The target was the transcription factor Pcc1 from leotiomyceta: MAIDASQSDFPCSLVIHVPLLDQRLASIAMRALQVDAELSPLVRREFALVSPGAVNGQTIEGDDGFQDIHKTVLRTQYHATTNRMLRVAVNGFIESLGVVLQVVGELDEDILHSGS

The starting nanobody, numbered sequentially along its chain, was: EVQLVESGGGLVQPGGSLTLSCAASGFTSSIHITAWYRQAPGKKRELVAGIYINGTTKYADSVKGRFTISRDNAKNSVYLQMNSLRAEDTAVYYCAAFKIFFVDNEKIDYWGQGTLVTVSS

The predicted pose of the binder on its target:
Amino acid sequence: MAIDASQSDFPCSLVIHVPLLDQRLASIAMRALQVDAELSPLVRREFALVSPGAVNGQTIEGDDGFQDIHKTVLRTQYHATTNRMLRVAVNGFIESLGVVLQVVGELDEDILHSGS
Amino acid sequence: EVQLVESGGGLVQPGGSLTLSCAASGFTSSIHITAWYRQAPGKKRELVAGIYINGTTKYADSVKGRFTISRDNAKNSVYLQMNSLRAEDTAVYYCAAFKIFFVDNEKIDYWGQGTLVTVSS
């Protein structure tokens, strides 16, 4: 029998999708959430920007990966040693997301307000 | 589980106005973003305007100052007021709704069937 419990300590996982209205806002949200790195060593977190799920026959045709203009969904994947650790991580993410969404709204208004 | 029905499209002269409505039904409390997209023949579908659950709005540059998005939570409805319409605004307009939290779950985006707006003399 292999002694591999310590090597397979990250069996719990989930994915959270946060849709935003454009790639710029999705990128800002990702960068803001990345500042809260340094989770417990028992939790891993990965961010990616992805396209929203396509509606059949109505897909926005992204012509270039250059601009990533259609990657408007922040995908966050968590891996944790236990479901308890996973819930802790997700609850922290939800709190941070609330702050980020408020900042996203203020940045849009601040940019328009201070546009010089 | 979320169904969206657009209405209010039609034929209007340049310079005119229309109000589009998007009525949501089903598990609408899970919607965190509602937005209007449009697609003209032969063109890509594009964002027109959106509203987040916290009330923050976003507009495409081509419609700023002419279009206004608003929400009536009591009626589970989102509206697009379109003023100073131009021929280039001619398109099928789609209402879309997005969930923010999605865990091993179904769709994060829901779409209506669209309503046609034609701006023509």

The structures here were computed rather than measured, so every effect on binding is a prediction too.

In the first trial, arginine in place of the binder's Phe102 was expected to leave binding about as it was. This CDR3 phenylalanine had only grazed target Val15 and Ile16. Arginine hydrogen-bonded to target His17, including backbone to backbone, but the pose shifted: binder Phe101 settled against target Ile16, while binder Ile108 left target Val73. Gains and losses may have cancelled, and the starting design remained the reference, the design to beat.

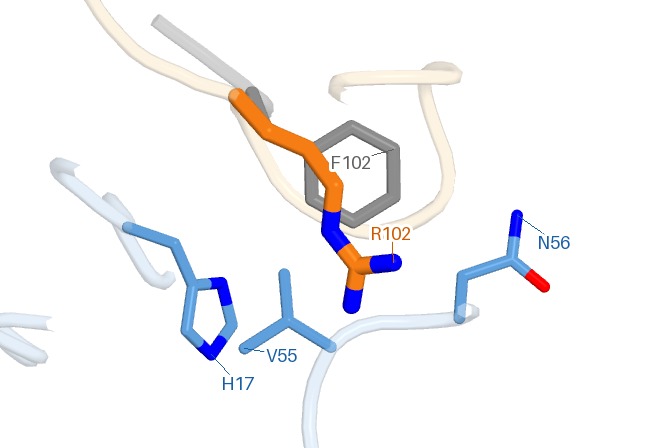
Arginine (orange) in place of binder Phe102 (gray), with target His17, Val55 and Asn56 in blue. Throughout, dashed lines are the polar contacts of just the one model drawn; the text counts only contacts that most of the models share.

With histidine in place of Phe102, the binder was predicted to associate less readily than the reference. It could not be placed reliably on the target, so no new contacts explained why losing such a light touch mattered.

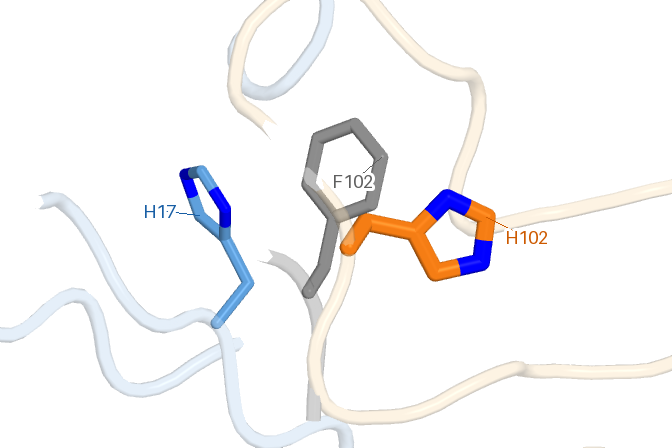
Histidine in place of binder Phe102, with target His17.

The next trial put leucine in place of the binder's Ile33 and aspartate in place of its Asn54, and computed affinity declined. Ile33, in CDR1, had rested against target Leu20 and Leu21, while Asn54, in CDR2, had brushed target Leu101 and Gln102. The new pose was uncertain, and neither change could be blamed alone.

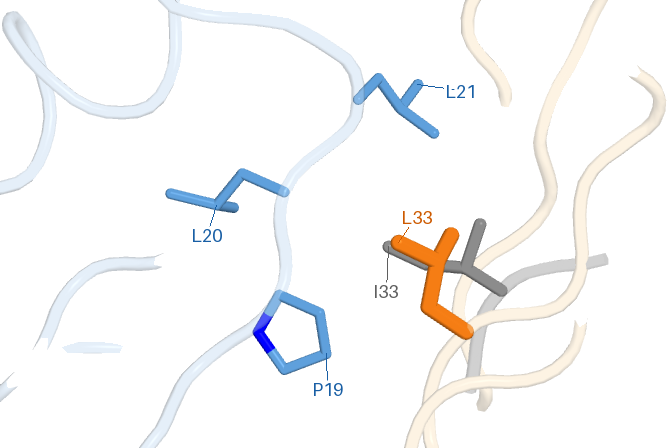
Leucine in place of binder Ile33, with target Pro19, Leu20 and Leu21.

For leucine in place of the binder's Ile100, the prediction was weaker binding. This CDR3 isoleucine had sat against Val18 on a target strand. Leucine is equally large and greasy but branches farther from the backbone, so shape may have mattered, though there was no dependable pose to check.

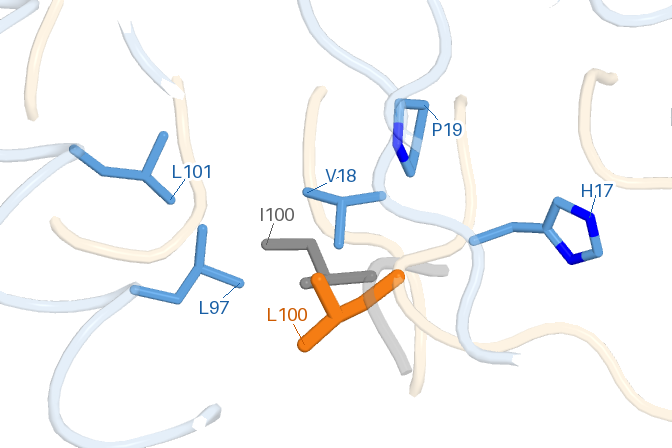
Leucine in place of binder Ile100, with target Val18, Leu97 and Leu101.

The binder with valine in place of Phe98 was modelled as gripping less tightly. The CDR3 ring had lain against target Pro19, and aromatic faces pair well with proline. Valine was plausibly too short to substitute, although its placement was unresolved.

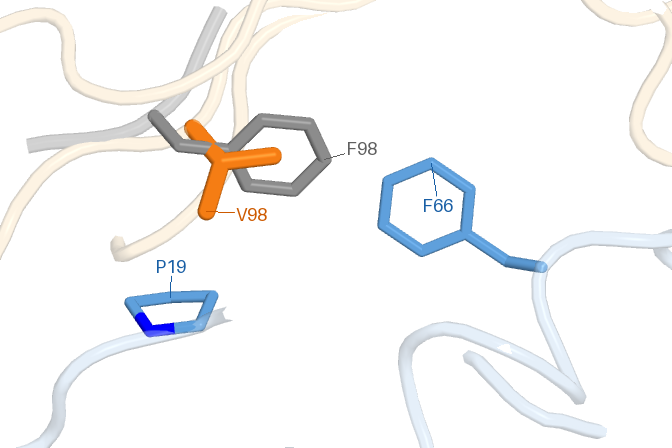
Valine in place of binder Phe98, with target Pro19 and Phe66.

The model estimated that phenylalanine in place of the binder's Ile100 diminished binding. No trustworthy pose emerged. With leucine and now a larger ring both falling short, hydrophobicity alone seemed insufficient beside target Val18.

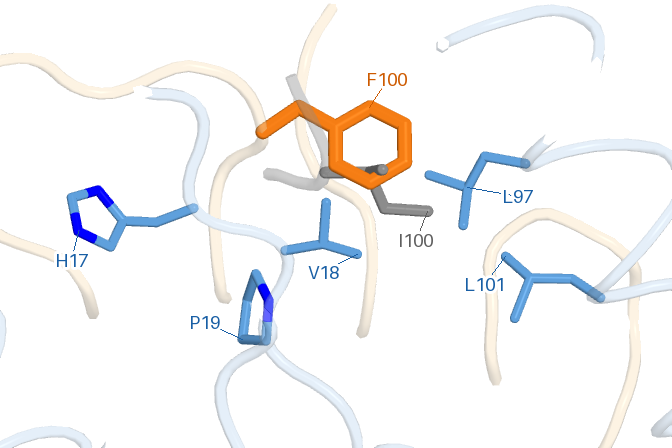
Phenylalanine in place of binder Ile100, with target Val18, Leu97 and Leu101.

Phenylalanine in place of the binder's Ile33 was expected to weaken binding. A rigid ring may have crowded target Leu20 and Leu21 where isoleucine had fitted, but the complex was too uncertain to show it.

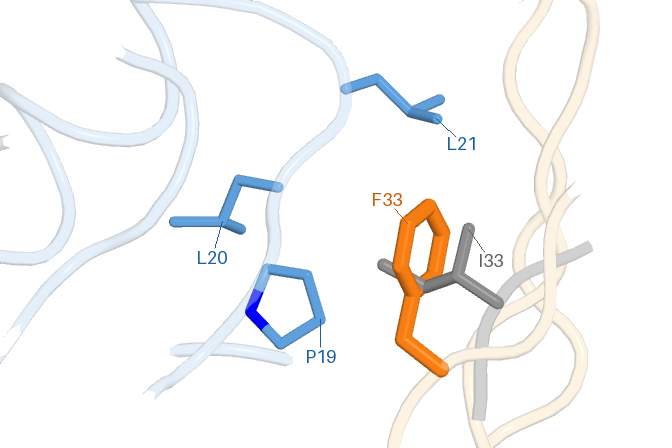
Phenylalanine in place of binder Ile33, with target Pro19, Leu20 and Leu21.

With phenylalanine in place of His32 and tryptophan in place of Phe101, the binder was predicted to associate more readily. His32, in CDR1, had made no lasting contact, whereas phenylalanine nestled against target Val18, Pro19 and Leu101, a nonpolar patch suited to its ring. Neighbouring binder Ile33 also reached target Pro19.

In CDR3, Phe101 had skimmed target Ile16 and His17. Tryptophan leaned on target His17 and Val55, and its backbone hydrogen-bonded to that of His17. Either change could have driven the gain, and both entered the new reference.

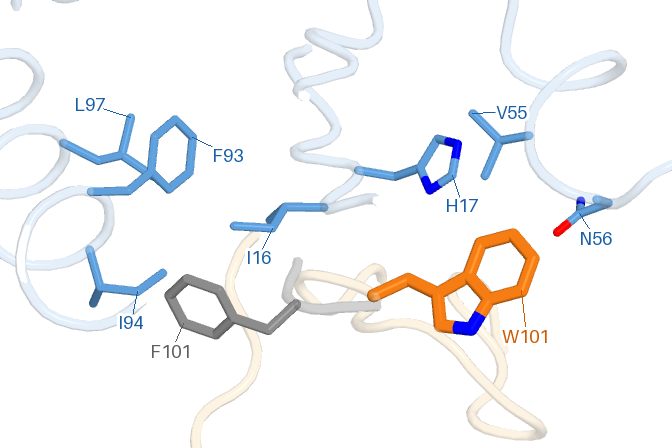
Tryptophan in place of binder Phe101, with target Ile16, His17 and Val55.

In silico, valine in place of the binder's Ile108 improved affinity over that reference. The CDR3 isoleucine had touched target Pro19 and Val55, while the shorter valine kept no consistent contact. As the pose moved, binder Trp101 gained further hydrogen bonding to target His17 and reached target Val73, though binder Ile33 lost target Pro19. Trimming one side chain may have let another settle better. Valine was carried forward.

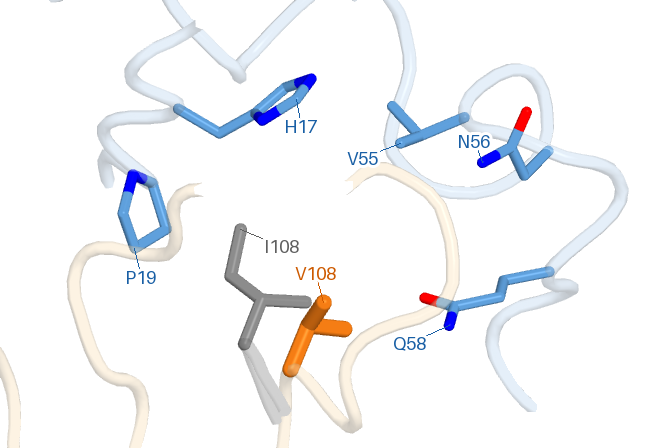
Valine in place of binder Ile108, with target His17, Pro19 and Val55.

For serine in place of the binder's Asn54 together with phenylalanine in place of its Trp101, the prediction was far weaker binding. Serine, like asparagine, hardly met the target. Phenylalanine kept the backbone bond and packing with target His17, but lost the additional hydrogen bonding there and the contacts with target Pro19, Val55 and Val73. In the altered pose, binder Val108 picked up target Pro19 and Val55. Phenylalanine's lack of a polar group was a plausible culprit, but the paired changes left that unproven.

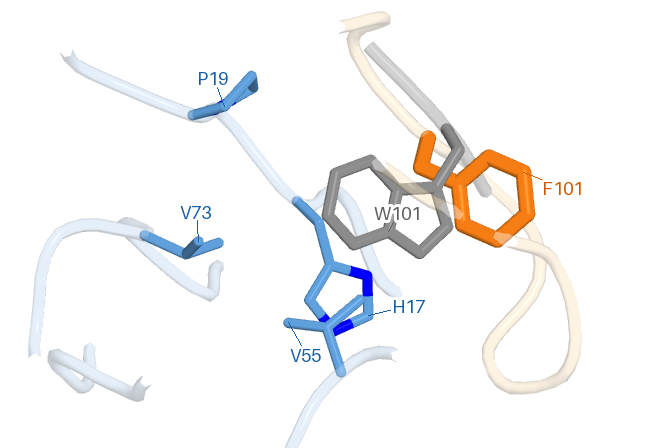
Phenylalanine in place of binder Trp101, with target His17, Pro19, Val55 and Val73.

The binder with glycine in place of Ala35 and leucine in place of Ile100 was modelled as gripping far less tightly, with no convincing pose. Ala35, in CDR1, had just reached target Leu21, and Ile100 had pressed on target Val18. Leucine had already fared poorly in the starting design, and glycine may have added unhelpful flexibility.

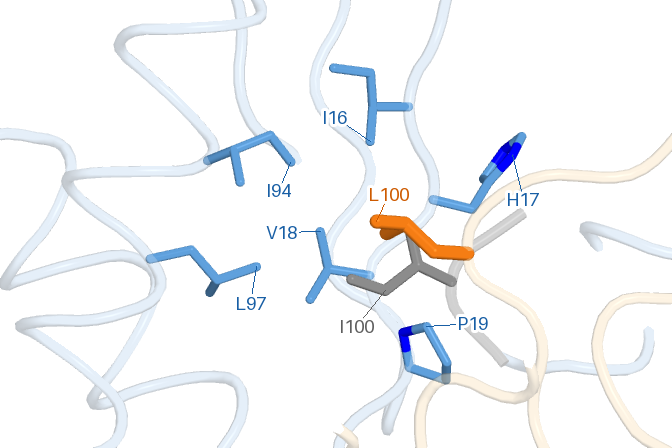
Leucine in place of binder Ile100, with target Ile16, Val18 and Leu97.

The model estimated that histidine in place of the binder's Asp104 reduced binding. The CDR3 aspartate had rested against target Asn56, whereas histidine found no stable partner. Losing that contact or the negative charge apparently outweighed a new contact between binder Thr56 and target Gly105 in the shifted pose.

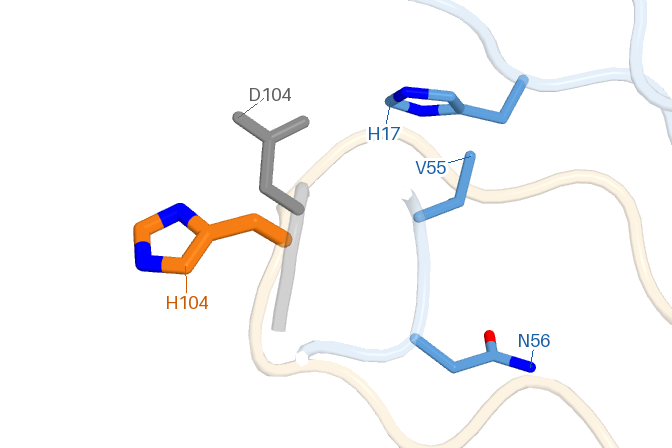
Histidine in place of binder Asp104, with target His17, Val55 and Asn56.

Isoleucine in place of the binder's Phe32 was expected to weaken binding sharply. In the reference, the ring spanned target Val18, Pro19, Leu97 and Leu101, bridging a strand and a helix. A compact, branched side chain probably could not cover that surface, though no reliable structure confirmed this.

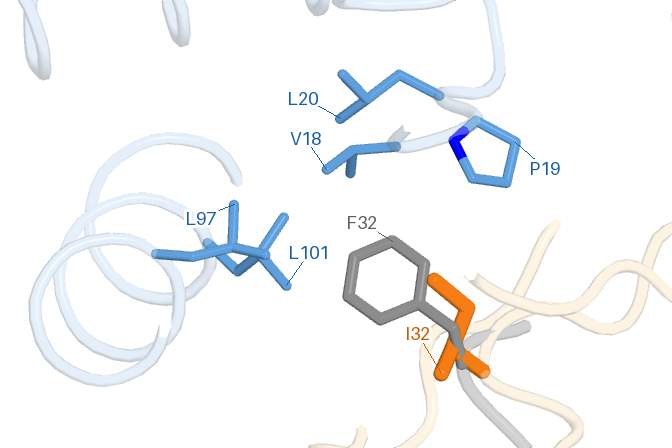
Isoleucine in place of binder Phe32, with target Val18, Pro19, Leu97 and Leu101.

With tyrosine in place of Phe32, the binder was predicted to associate much less readily. The ring still met target Val18, Pro19 and Leu101 but lost Leu97. The pose moved, bringing binder Ile33 onto target Pro19 and binder Asp109 into a hydrogen bond with target Asn56. These contacts hardly explained so large a drop; perhaps the hydroxyl was costly to bury in a greasy patch.

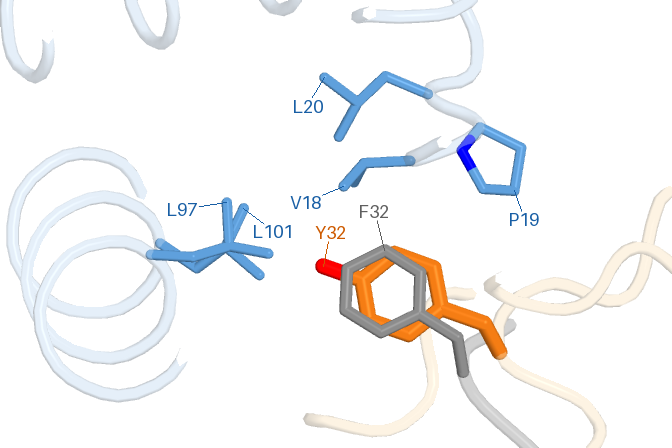
Tyrosine in place of binder Phe32, with target Val18, Pro19, Leu97 and Leu101.

In silico, leucine in place of the binder's Thr57 gave affinity roughly on par with the reference. Neither residue engaged the target consistently from this CDR2 position, which probably explained the indifference. The change was not kept.

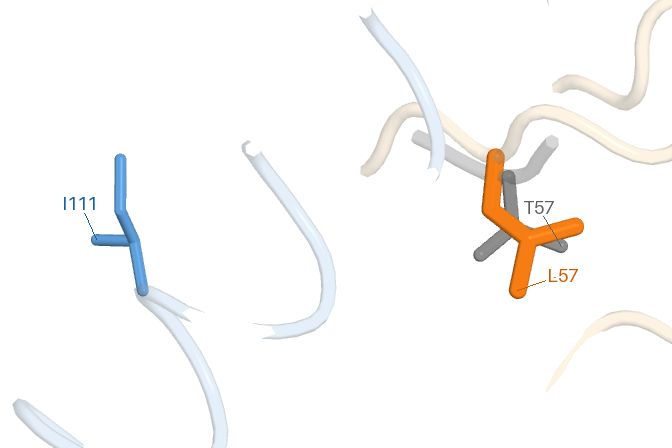
Leucine in place of binder Thr57, with target Ile111.

For threonine in place of the binder's Trp101, the prediction was stronger binding. Threonine gave up tryptophan's packing against target His17, Pro19, Val55 and Val73, yet preserved both the backbone pairing and the additional hydrogen bonding with His17. The pose adjusted so that the backbone of binder Val103 bonded to target His17, while binder Asp104 hydrogen-bonded to the same histidine and formed a salt bridge with target Arg75. A small polar residue may have made room for its neighbours to engage. This variant became the reference.

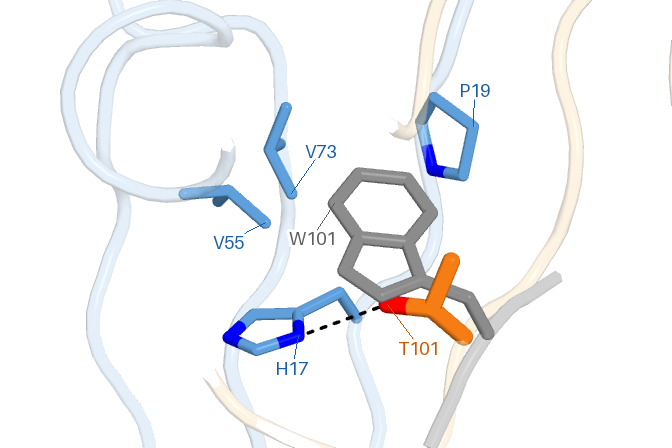
Threonine in place of binder Trp101, with target His17, Pro19, Val55 and Val73.

The best design overall carried phenylalanine in place of His32, threonine in place of Phe101 and valine in place of Ile108. It was predicted to bind far better than the start, with moderate confidence in its modelled interface.

Its sequence was: EVQLVESGGGLVQPGGSLTLSCAASGFTSSIFITAWYRQAPGKKRELVAGIYINGTTKYADSVKGRFTISRDNAKNSVYLQMNSLRAEDTAVYYCAAFKITFVDNEKVDYWGQGTLVTVSS

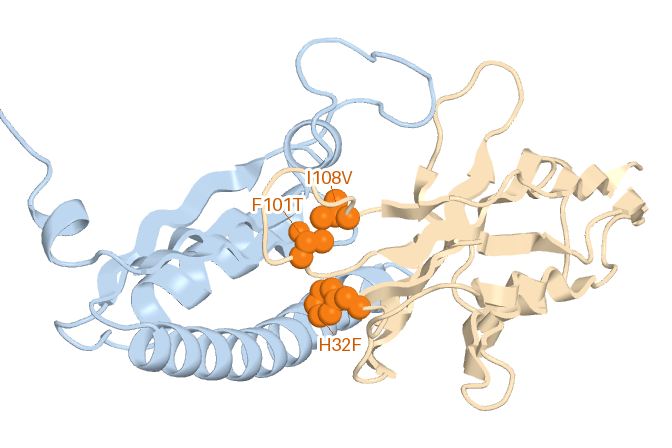
The whole final complex, with the target in pale blue, the binder in pale orange and side chains that differ from the start as orange spheres.

Taken together, the predictions favored closely fitted nonpolar side chains along the target's stretch from Val18 to Leu21. On the binder, that meant phenylalanine at 32, reaching across to target Leu101, isoleucine at 33 and 100, and phenylalanine at 98. Binder Leu47, Tyr52 and Lys58 also met target Leu21, and Lys58 formed salt bridges with target Asp22 and Asp108, though no trial tested those positions.

Around target His17, the predictions favored hydrogen bonding over bulk: threonine at binder position 101 and aspartate at 104, within reach of target Arg75, along with the shorter valine at 108. The binder changes they argued against were tyrosine or isoleucine at 32, phenylalanine at 33, valine at 98, leucine or phenylalanine at 100, and histidine at 102 or 104.